# Side-chain changes in a minibinder against a glycosyl hydrolase

The target was a glycosyl hydrolase from Alphaproteobacteria, possibly a single domain of it.

Target sequence: MPLPEDETINALVSAASLPTRLYAALPSGIWESQDAGVVWSQRSSASALAVAVHPTNADHVVAVTGNGLFESRDGGANWTALARA

Starting minibinder: SEEAEVLKGLAQFIFIARDNGGSIAEALRMLLEGMRNSPKKGGYIIFRVNVGDPTVEIKIPAKYAKKFRELLEKLLESVEREEERERERERER

Structure prediction before any mutation:
């Protein structure tokens, strides 16, 4: 599945430890690719403004969203609030 | 956009701080203190934060400084409140 064409990509990052893993922050949420952007899956529906990936763990992600700061340790399958705004 | 790059920097800074033994609250406090103590220069607020090794340089466009500071304050308040709740639960008898 491609990224939504009608949305601005707010951030796009690759995992240093696994460069084929990408994360994108979009108004529709956090999107993840395991194949360097060929296929994307939505991992979160909270409007995402920014995203970062742990340098040695491609499954460890922090997202800045309209609802606050969130963390995942499983590639975006589950998220825990670090701080709410 | 410039705002998105600032927010990306926040997320990256959180990782660096946590990897060096810092808490989320401490990371947010470091950013707020740096912004408060640093004069605006050339349309930017620029300061350095020591998060173990390395020292990180933070550069924020002055026009986004108020908005970013307000966000950091809200996040810090939330983190401090949640940490207090966690301590109360751990002290049950």
């Amino acid at each position: 599945m491609p990224l939504p064409e009608d949305e601005t990509i707010n951030a796009l990052v690759s995992a240093a430890s696994l460069p084929t893993r990408l994360y994108a922050a979009l108004p529709s949420g956090i999107w993840e690719s395991q194949d360097a952007g060929v296929v994307w899956s939505q991992r979160s529906s909270a409007s995402a403004l920014a995203v970062a990936v742990h340098p040695t763990n491609a499954d460890h992600v922090v997202a800045v969203t309209g609802n606050g700061l969130f963390e995942s340790r499983d590639g975006g399958a589950n998220w825990t609030a670090l701080a709410r705004a | 956009s410039e705002e998105a790059e600032v927010l990306k920097g926040l997320a990256q800074f959180i990782f660096i701080a946590r990897d060096n033994g810092g808490s989320i609250a401490e990371a947010l406090r470091m950013l707020l203190e740096g912004m408060r103590n640093s004069p605006k220069k050339g349309g930017y607020i620029i300061f350095r934060v020591n998060v173990g090794d390395p020292t990180v340089e933070i550069k924020i466009p002055a026009k986004y400084a108020k908005k970013f500071r307000e966000l950091l304050e809200k996040l810090l308040e939330s983190v401090e409140r949640e940490e207090e709740r966690e301590r109360e639960r751990e002290r049950e008898r």

All structures and changes in binding described here were predicted by computation, and none was measured.

Trial 1. Changing the binder's aspartate 19 to tyrosine and leucine 75 to glutamate gave a large predicted loss against the starting design, which remained the incumbent. Asp19, in helix 1, had hydrogen-bonded to target His54, while Leu75, in helix 3, had rested on target Gly68, Ala83 and Ala85. The variant could not be docked reliably. Losing the hydrogen bond or placing charge on a nonpolar patch could each have been responsible.

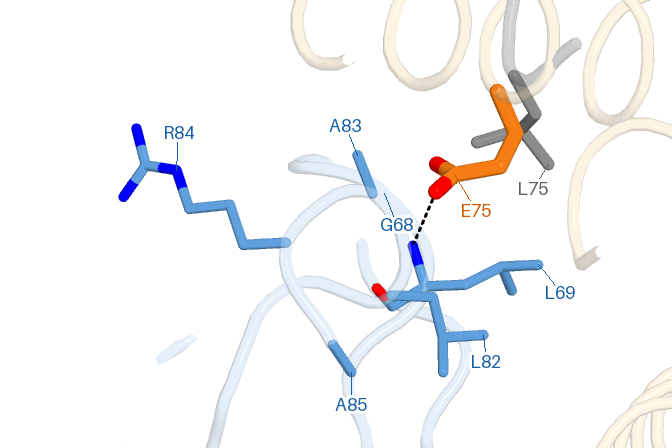
Leucine 75 to glutamate near target Gly68, Ala83 and Ala85, with the old side chain gray, the new one orange and target residues blue. Only one of the repeated predictions is pictured each time, with dashes for its possible hydrogen bonds; a bond that most other predictions lack is treated as absent in the text.

Trial 2. Predicted affinity decreased sharply with leucine 7 to valine, lysine 74 to arginine and leucine 75 to lysine. Leu7, in helix 1, had lain against target Leu49, and Lys74 had only grazed target Arg84 and Ala85. No reliable complex emerged. Both charges had now accompanied losses at position 75, suggesting a nonpolar preference, although neither was tested alone.

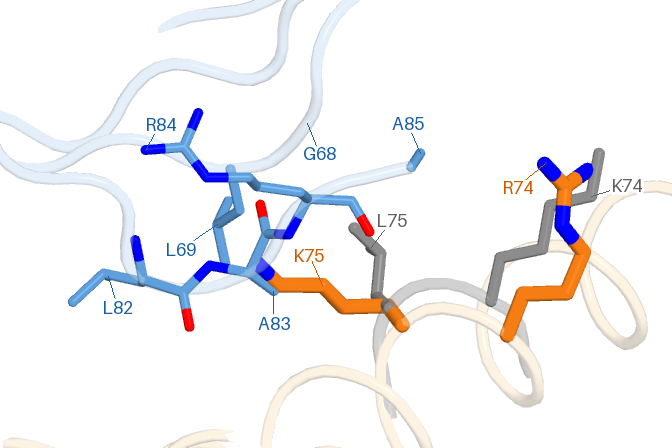
Leucine 75 to lysine and lysine 74 to arginine, overlaid on the earlier pose near target Gly68, Ala83, Arg84 and Ala85.

Trial 3. Alanine 4 to asparagine, phenylalanine 15 to tyrosine and isoleucine 24 to phenylalanine were together predicted to destabilize the complex greatly. Ala4 had been peripheral, and Ile24, in helix 2, had contacted target Leu82. Phe15, in helix 1, had covered target Ala52, Val53, His54, His60, Val61 and Val62, a mostly strand surface. The variant's placement was uncertain, and the three effects could not be separated.

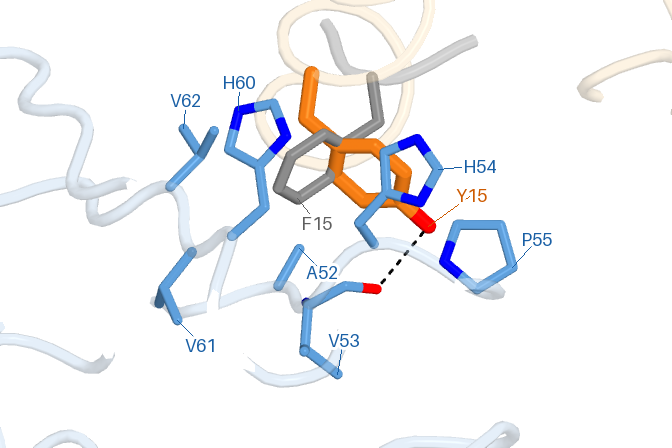
Phenylalanine 15 to tyrosine beside target Ala52, His54, His60 and Val62.

Trial 4. Leucine 10 to methionine, in helix 1, decreased predicted affinity. Leu10 had only brushed target Val64, and the methionine variant had no dependable binding mode. So slight a contact did not explain the loss.

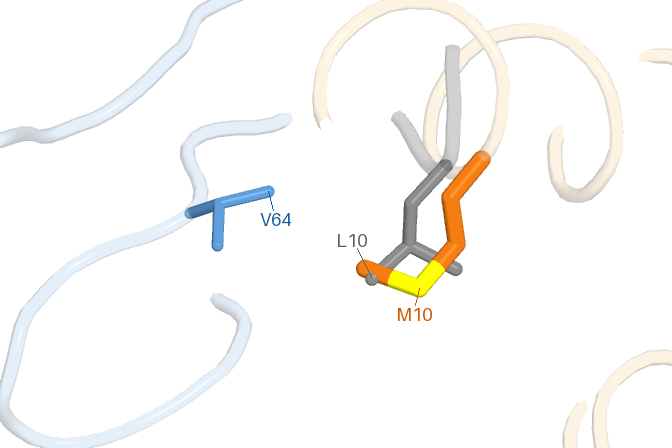
Leucine 10 to methionine near target Val64.

Trial 5. On its own, phenylalanine 15 to tyrosine produced a large predicted loss. The model no longer placed the binder with confidence. Because tyrosine adds only a hydroxyl, the surface around target Ala52 and Val62 probably lacked room for it or a suitable hydrogen-bond partner. This change could have accounted for the loss in trial 3.

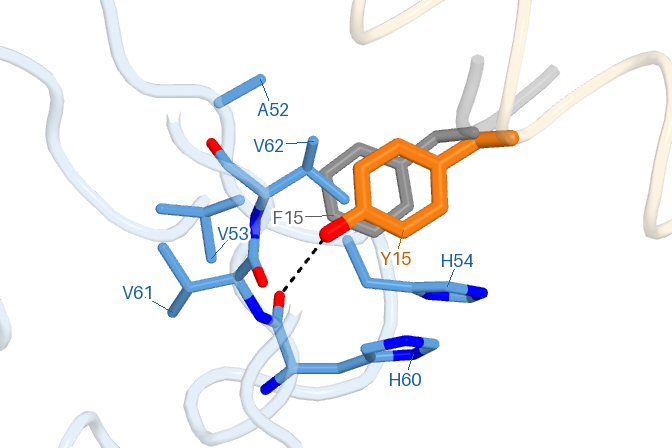
Phenylalanine 15 to tyrosine against target Ala52, Val53, His54, His60, Val61 and Val62.

Trial 6. Phenylalanine 15 to leucine with leucine 75 to isoleucine increased predicted affinity, and the variant became the incumbent. Leu15 kept all the target partners of the ring, whereas Ile75 gave up the leucine's contacts and just reached target Leu69. The binder's Gln12, Ile14 and Arg18 gained packing on target Ala52, Val62 and Glu71, respectively, while its Val79 left target Ala83. The smaller leucine may have let helix 1 settle closer, but neither change was isolated.

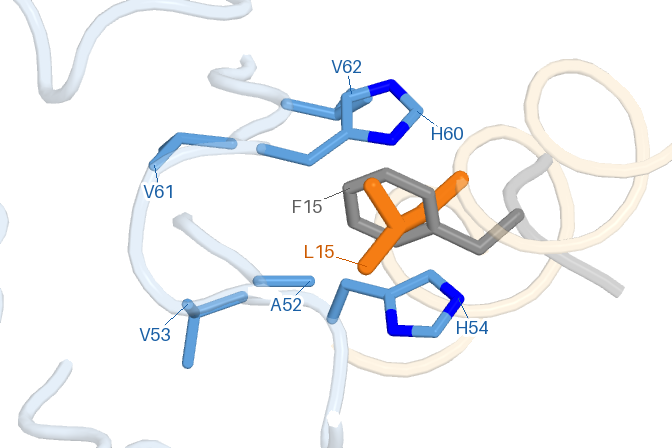
Phenylalanine 15 to leucine against target Ala52, Val53, His54, His60, Val61 and Val62.

Trial 7. Methionine 30 to leucine left predicted affinity essentially unchanged and was not kept. Neither side chain at this helix 2 position made lasting contact with the target, consistent with a neutral exchange of similar nonpolar residues.

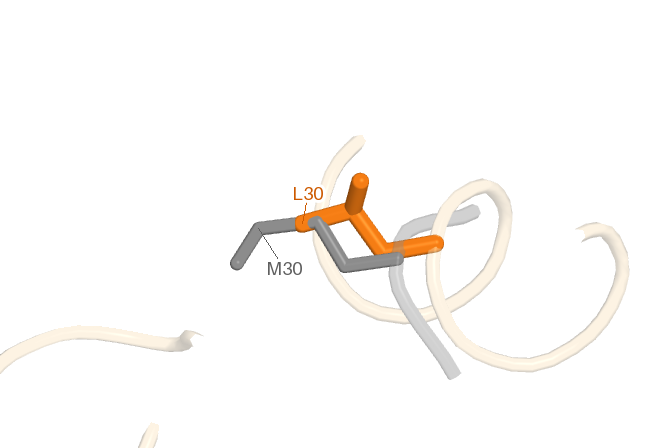
Methionine 30 to leucine, with no target residue close enough to draw.

Trial 8. Alanine 4 to asparagine, isoleucine 24 to threonine and arginine 36 to leucine gave a predicted gain, and all were carried forward. Asn4, early in helix 1, lightly touched target Asn10, and Thr24 made weaker contact with target Leu82 than isoleucine had. Position 36, in helix 2, stayed clear of the target. The binder's Arg18 gained a backbone hydrogen bond with target Arg73, which may have helped, but no single change could be credited.

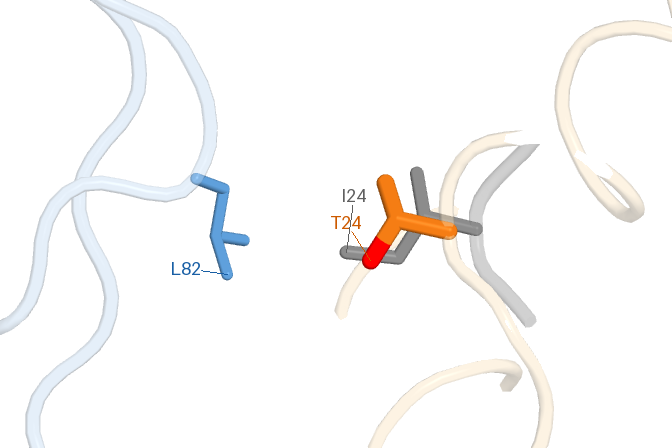
Isoleucine 24 to threonine beside target Leu82.

Trial 9. A large predicted loss followed leucine 15 to tryptophan, arginine 18 to glutamine and glutamate 82 to asparagine. In the incumbent, Arg18 of helix 1 formed a salt bridge with target Glu71, and Glu82 of helix 3 formed another with target Arg84. The variant found no credible pose. Neutral amides could preserve neither charge pair, and tryptophan may have crowded the site that leucine had filled.

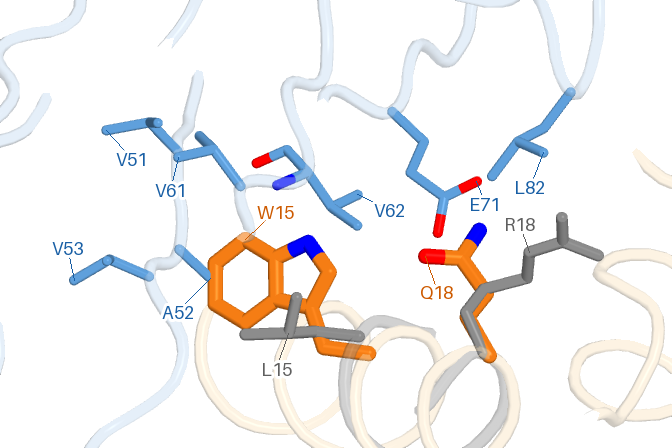
Leucine 15 to tryptophan and arginine 18 to glutamine, overlaid on the earlier pose near target Ala52, Val62, Glu71 and Leu82.

Trial 10. Isoleucine 14 to glutamine, valine 79 to phenylalanine and glutamate 82 to tyrosine decreased predicted affinity steeply. Ile14 had packed between helix 1 and target Val62 and Leu69, and Val79, in helix 3, had met target Ala83. The new arrangement was unresolved. Polarity at 14, bulk at 79 and loss of the salt bridge to target Arg84 were all plausible causes.

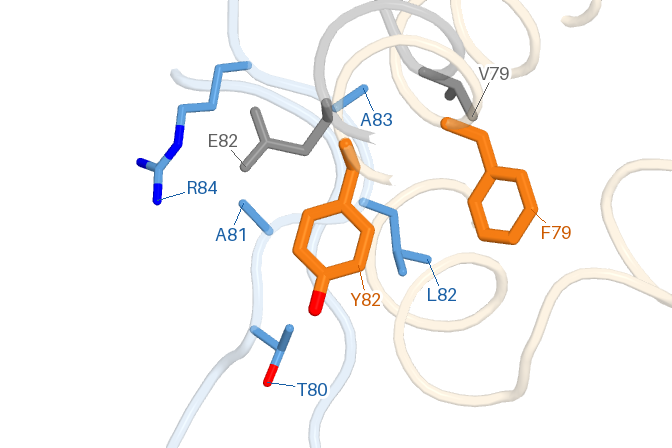
Glutamate 82 to tyrosine and valine 79 to phenylalanine, overlaid on the earlier pose near target Ala81, Leu82, Ala83 and Arg84.

Trial 11. Leucine 7 to tryptophan with isoleucine 14 to serine was predicted to destabilize the complex severely. Trp7 still lay on target Leu49, but Ser14 kept only target Leu69 and lost Val62. The binder's Arg18 lost its hydrogen bond with target Arg73, and its Glu82 stopped packing on target Leu82 and Arg84. New contacts from binder Leu10 to target Val64 and from binder Ile75 to target Ala83 evidently did not compensate. Serine was probably too small and polar for the patch, though tryptophan may also have shifted the helix.

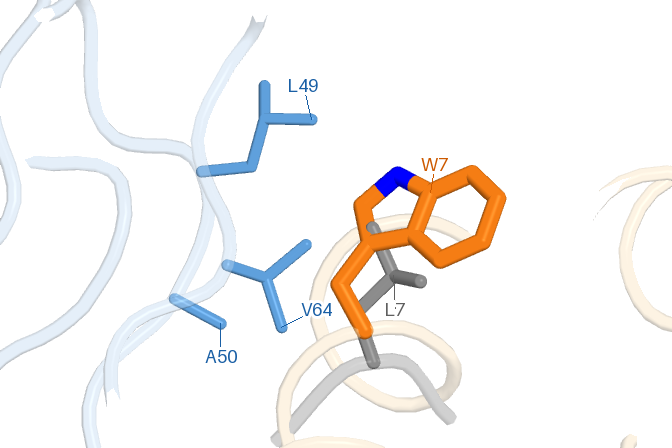
Leucine 7 to tryptophan near target Leu49, Ala50 and Val64.

Trial 12. Leucine 15 to aspartate and aspartate 19 to isoleucine brought a large predicted loss. The modelled pose was unreliable. The pair put a charge where leucine had covered target Ala52 and Val62 and removed the hydrogen-bond partner of target His54, either of which could have been costly.

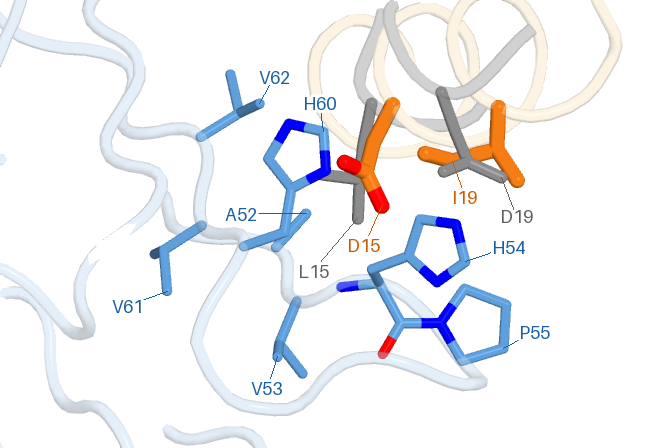
Leucine 15 to aspartate and aspartate 19 to isoleucine near target Ala52, His54, His60 and Val62.

Trial 13. Methionine 35 to phenylalanine was predicted to stabilize the complex, giving a new incumbent. Neither residue at this helix 2 position held contact with the target. The binder's Glu82 gained packing on target Ala83, while its Ser78 lost a hydrogen bond to the backbone of target Arg84. The effect was presumably indirect, perhaps through the binder's own packing, as the contacts offered no clear explanation.

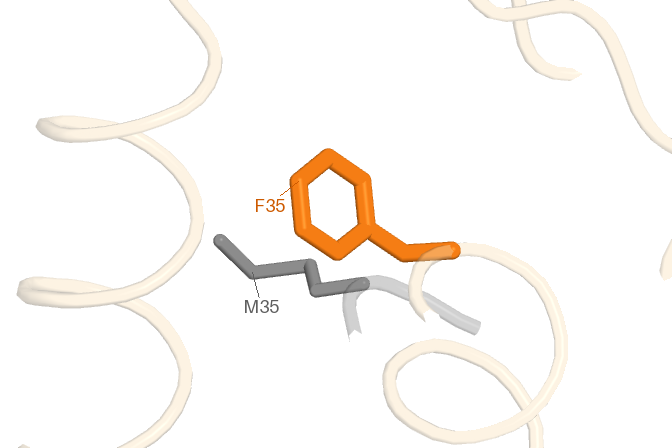
Methionine 35 to phenylalanine, with no target residue close enough to draw.

Trial 14. Predicted affinity decreased greatly with valine 6 to alanine and isoleucine 14 to methionine. Position 6, in helix 1, stayed off the interface, and Met14 retained target Val62 and Leu69. In helix 3, Glu82 lost its packing on target Leu82, Ala83 and Arg84, while Ser78 met target Ala83 and regained its hydrogen bond. Flexible methionine may have seated the binder less well than branched isoleucine, although Ala6 could also have contributed.

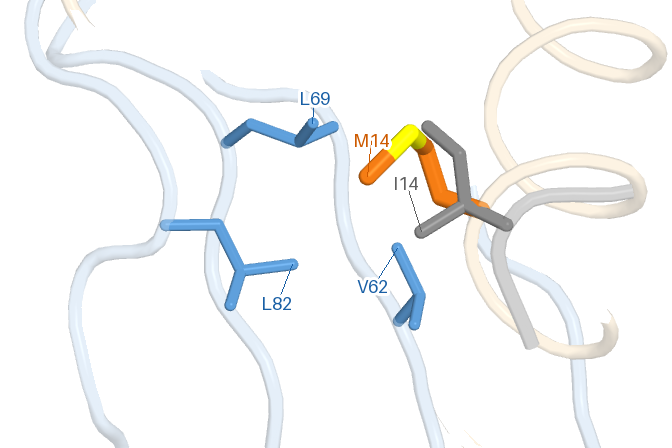
Isoleucine 14 to methionine beside target Val62, Leu69 and Leu82.

Trial 15. Isoleucine 14 to methionine, glycine 22 to valine and lysine 74 to alanine resulted in a predicted loss. Met14 now reached only target Leu69, and neither loop position 22 nor position 74 had steady target contacts before or after. The binder's Glu82 shed the same packing as in trial 14, despite contacts gained by its Thr24, Ser78 and Val79. The recurrence pointed to Met14, the only shared change, without isolating it.

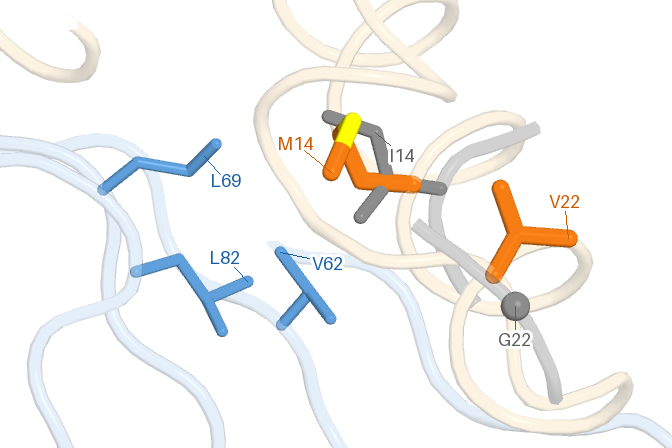
Isoleucine 14 to methionine and glycine 22 to valine, with target Val62, Leu69 and Leu82.

Trial 16. Alanine 11 to valine with arginine 18 to serine gave a large predicted loss. In helix 1, Val11 packed on target Val51, Ala52 and Val62, in a region alanine had only skimmed, while neighboring Gln12 lost target Ala52. Ser18 hydrogen-bonded to target His60 and Glu71 and kept the backbone bond with target Arg73, but lacked arginine's salt bridge and its packing on target Glu71 and Leu82. Those interactions may have outweighed any repulsion from Arg73, or valine may have wedged the helix outward.

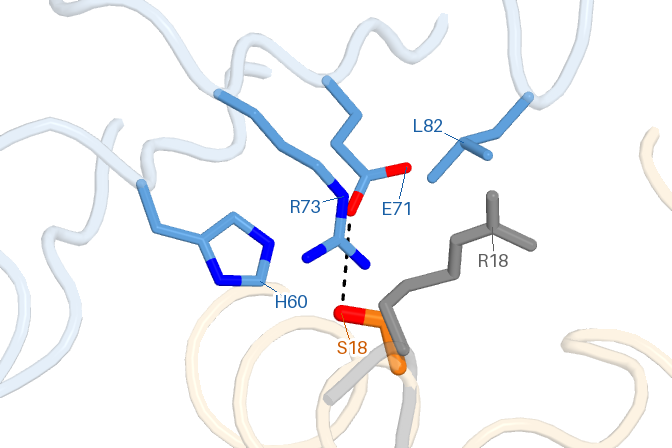
Arginine 18 to serine near target His60, Glu71, Arg73 and Leu82.

The best design was the incumbent from trial 13, a large predicted gain over the start with a confidently modelled interface. It carried Asn4, Leu15, Thr24, Phe35, Leu36 and Ile75.

Final minibinder: SEENEVLKGLAQFILIARDNGGSTAEALRMLLEGFLNSPKKGGYIIFRVNVGDPTVEIKIPAKYAKKFRELLEKILESVEREEERERERERER

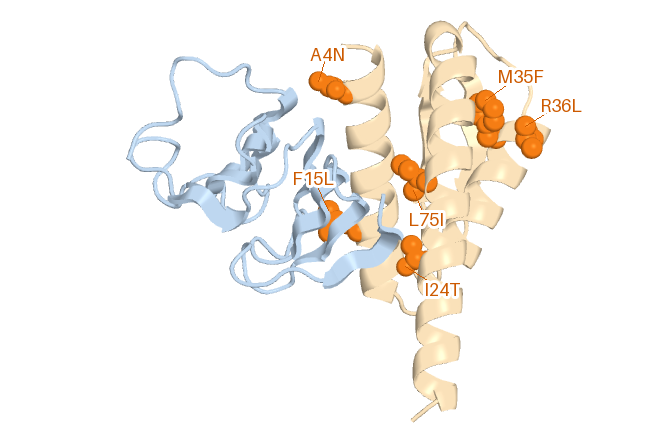
The final complex, with the target pale blue, the binder pale orange and side chains that differ from the start as orange spheres.

Against this target, the predictions favored medium-sized aliphatic side chains along binder helix 1: Leu7 on target Leu49 and Val64, Ile14 on target Val62 and Leu69, and Leu15 on the surface formed by target Ala52 to His54 and His60 to Val62. Binder Gln12 added packing on target Ala52. Around this core they favored matched polar partners, with binder Arg18 facing target Glu71, binder Asp19 facing target His54 and binder Glu82 facing target Arg84. Away from the interface, they preferred phenylalanine to methionine at binder position 35.

The clearest changes to avoid were tyrosine at binder position 15 and methionine at 10, each a predicted loss on its own. The predictions also disfavored tryptophan or aspartate at 15, polar residues or methionine at 14, charge at 75, and removal of the charges at 18, 19 or 82, although that evidence came only from combined changes.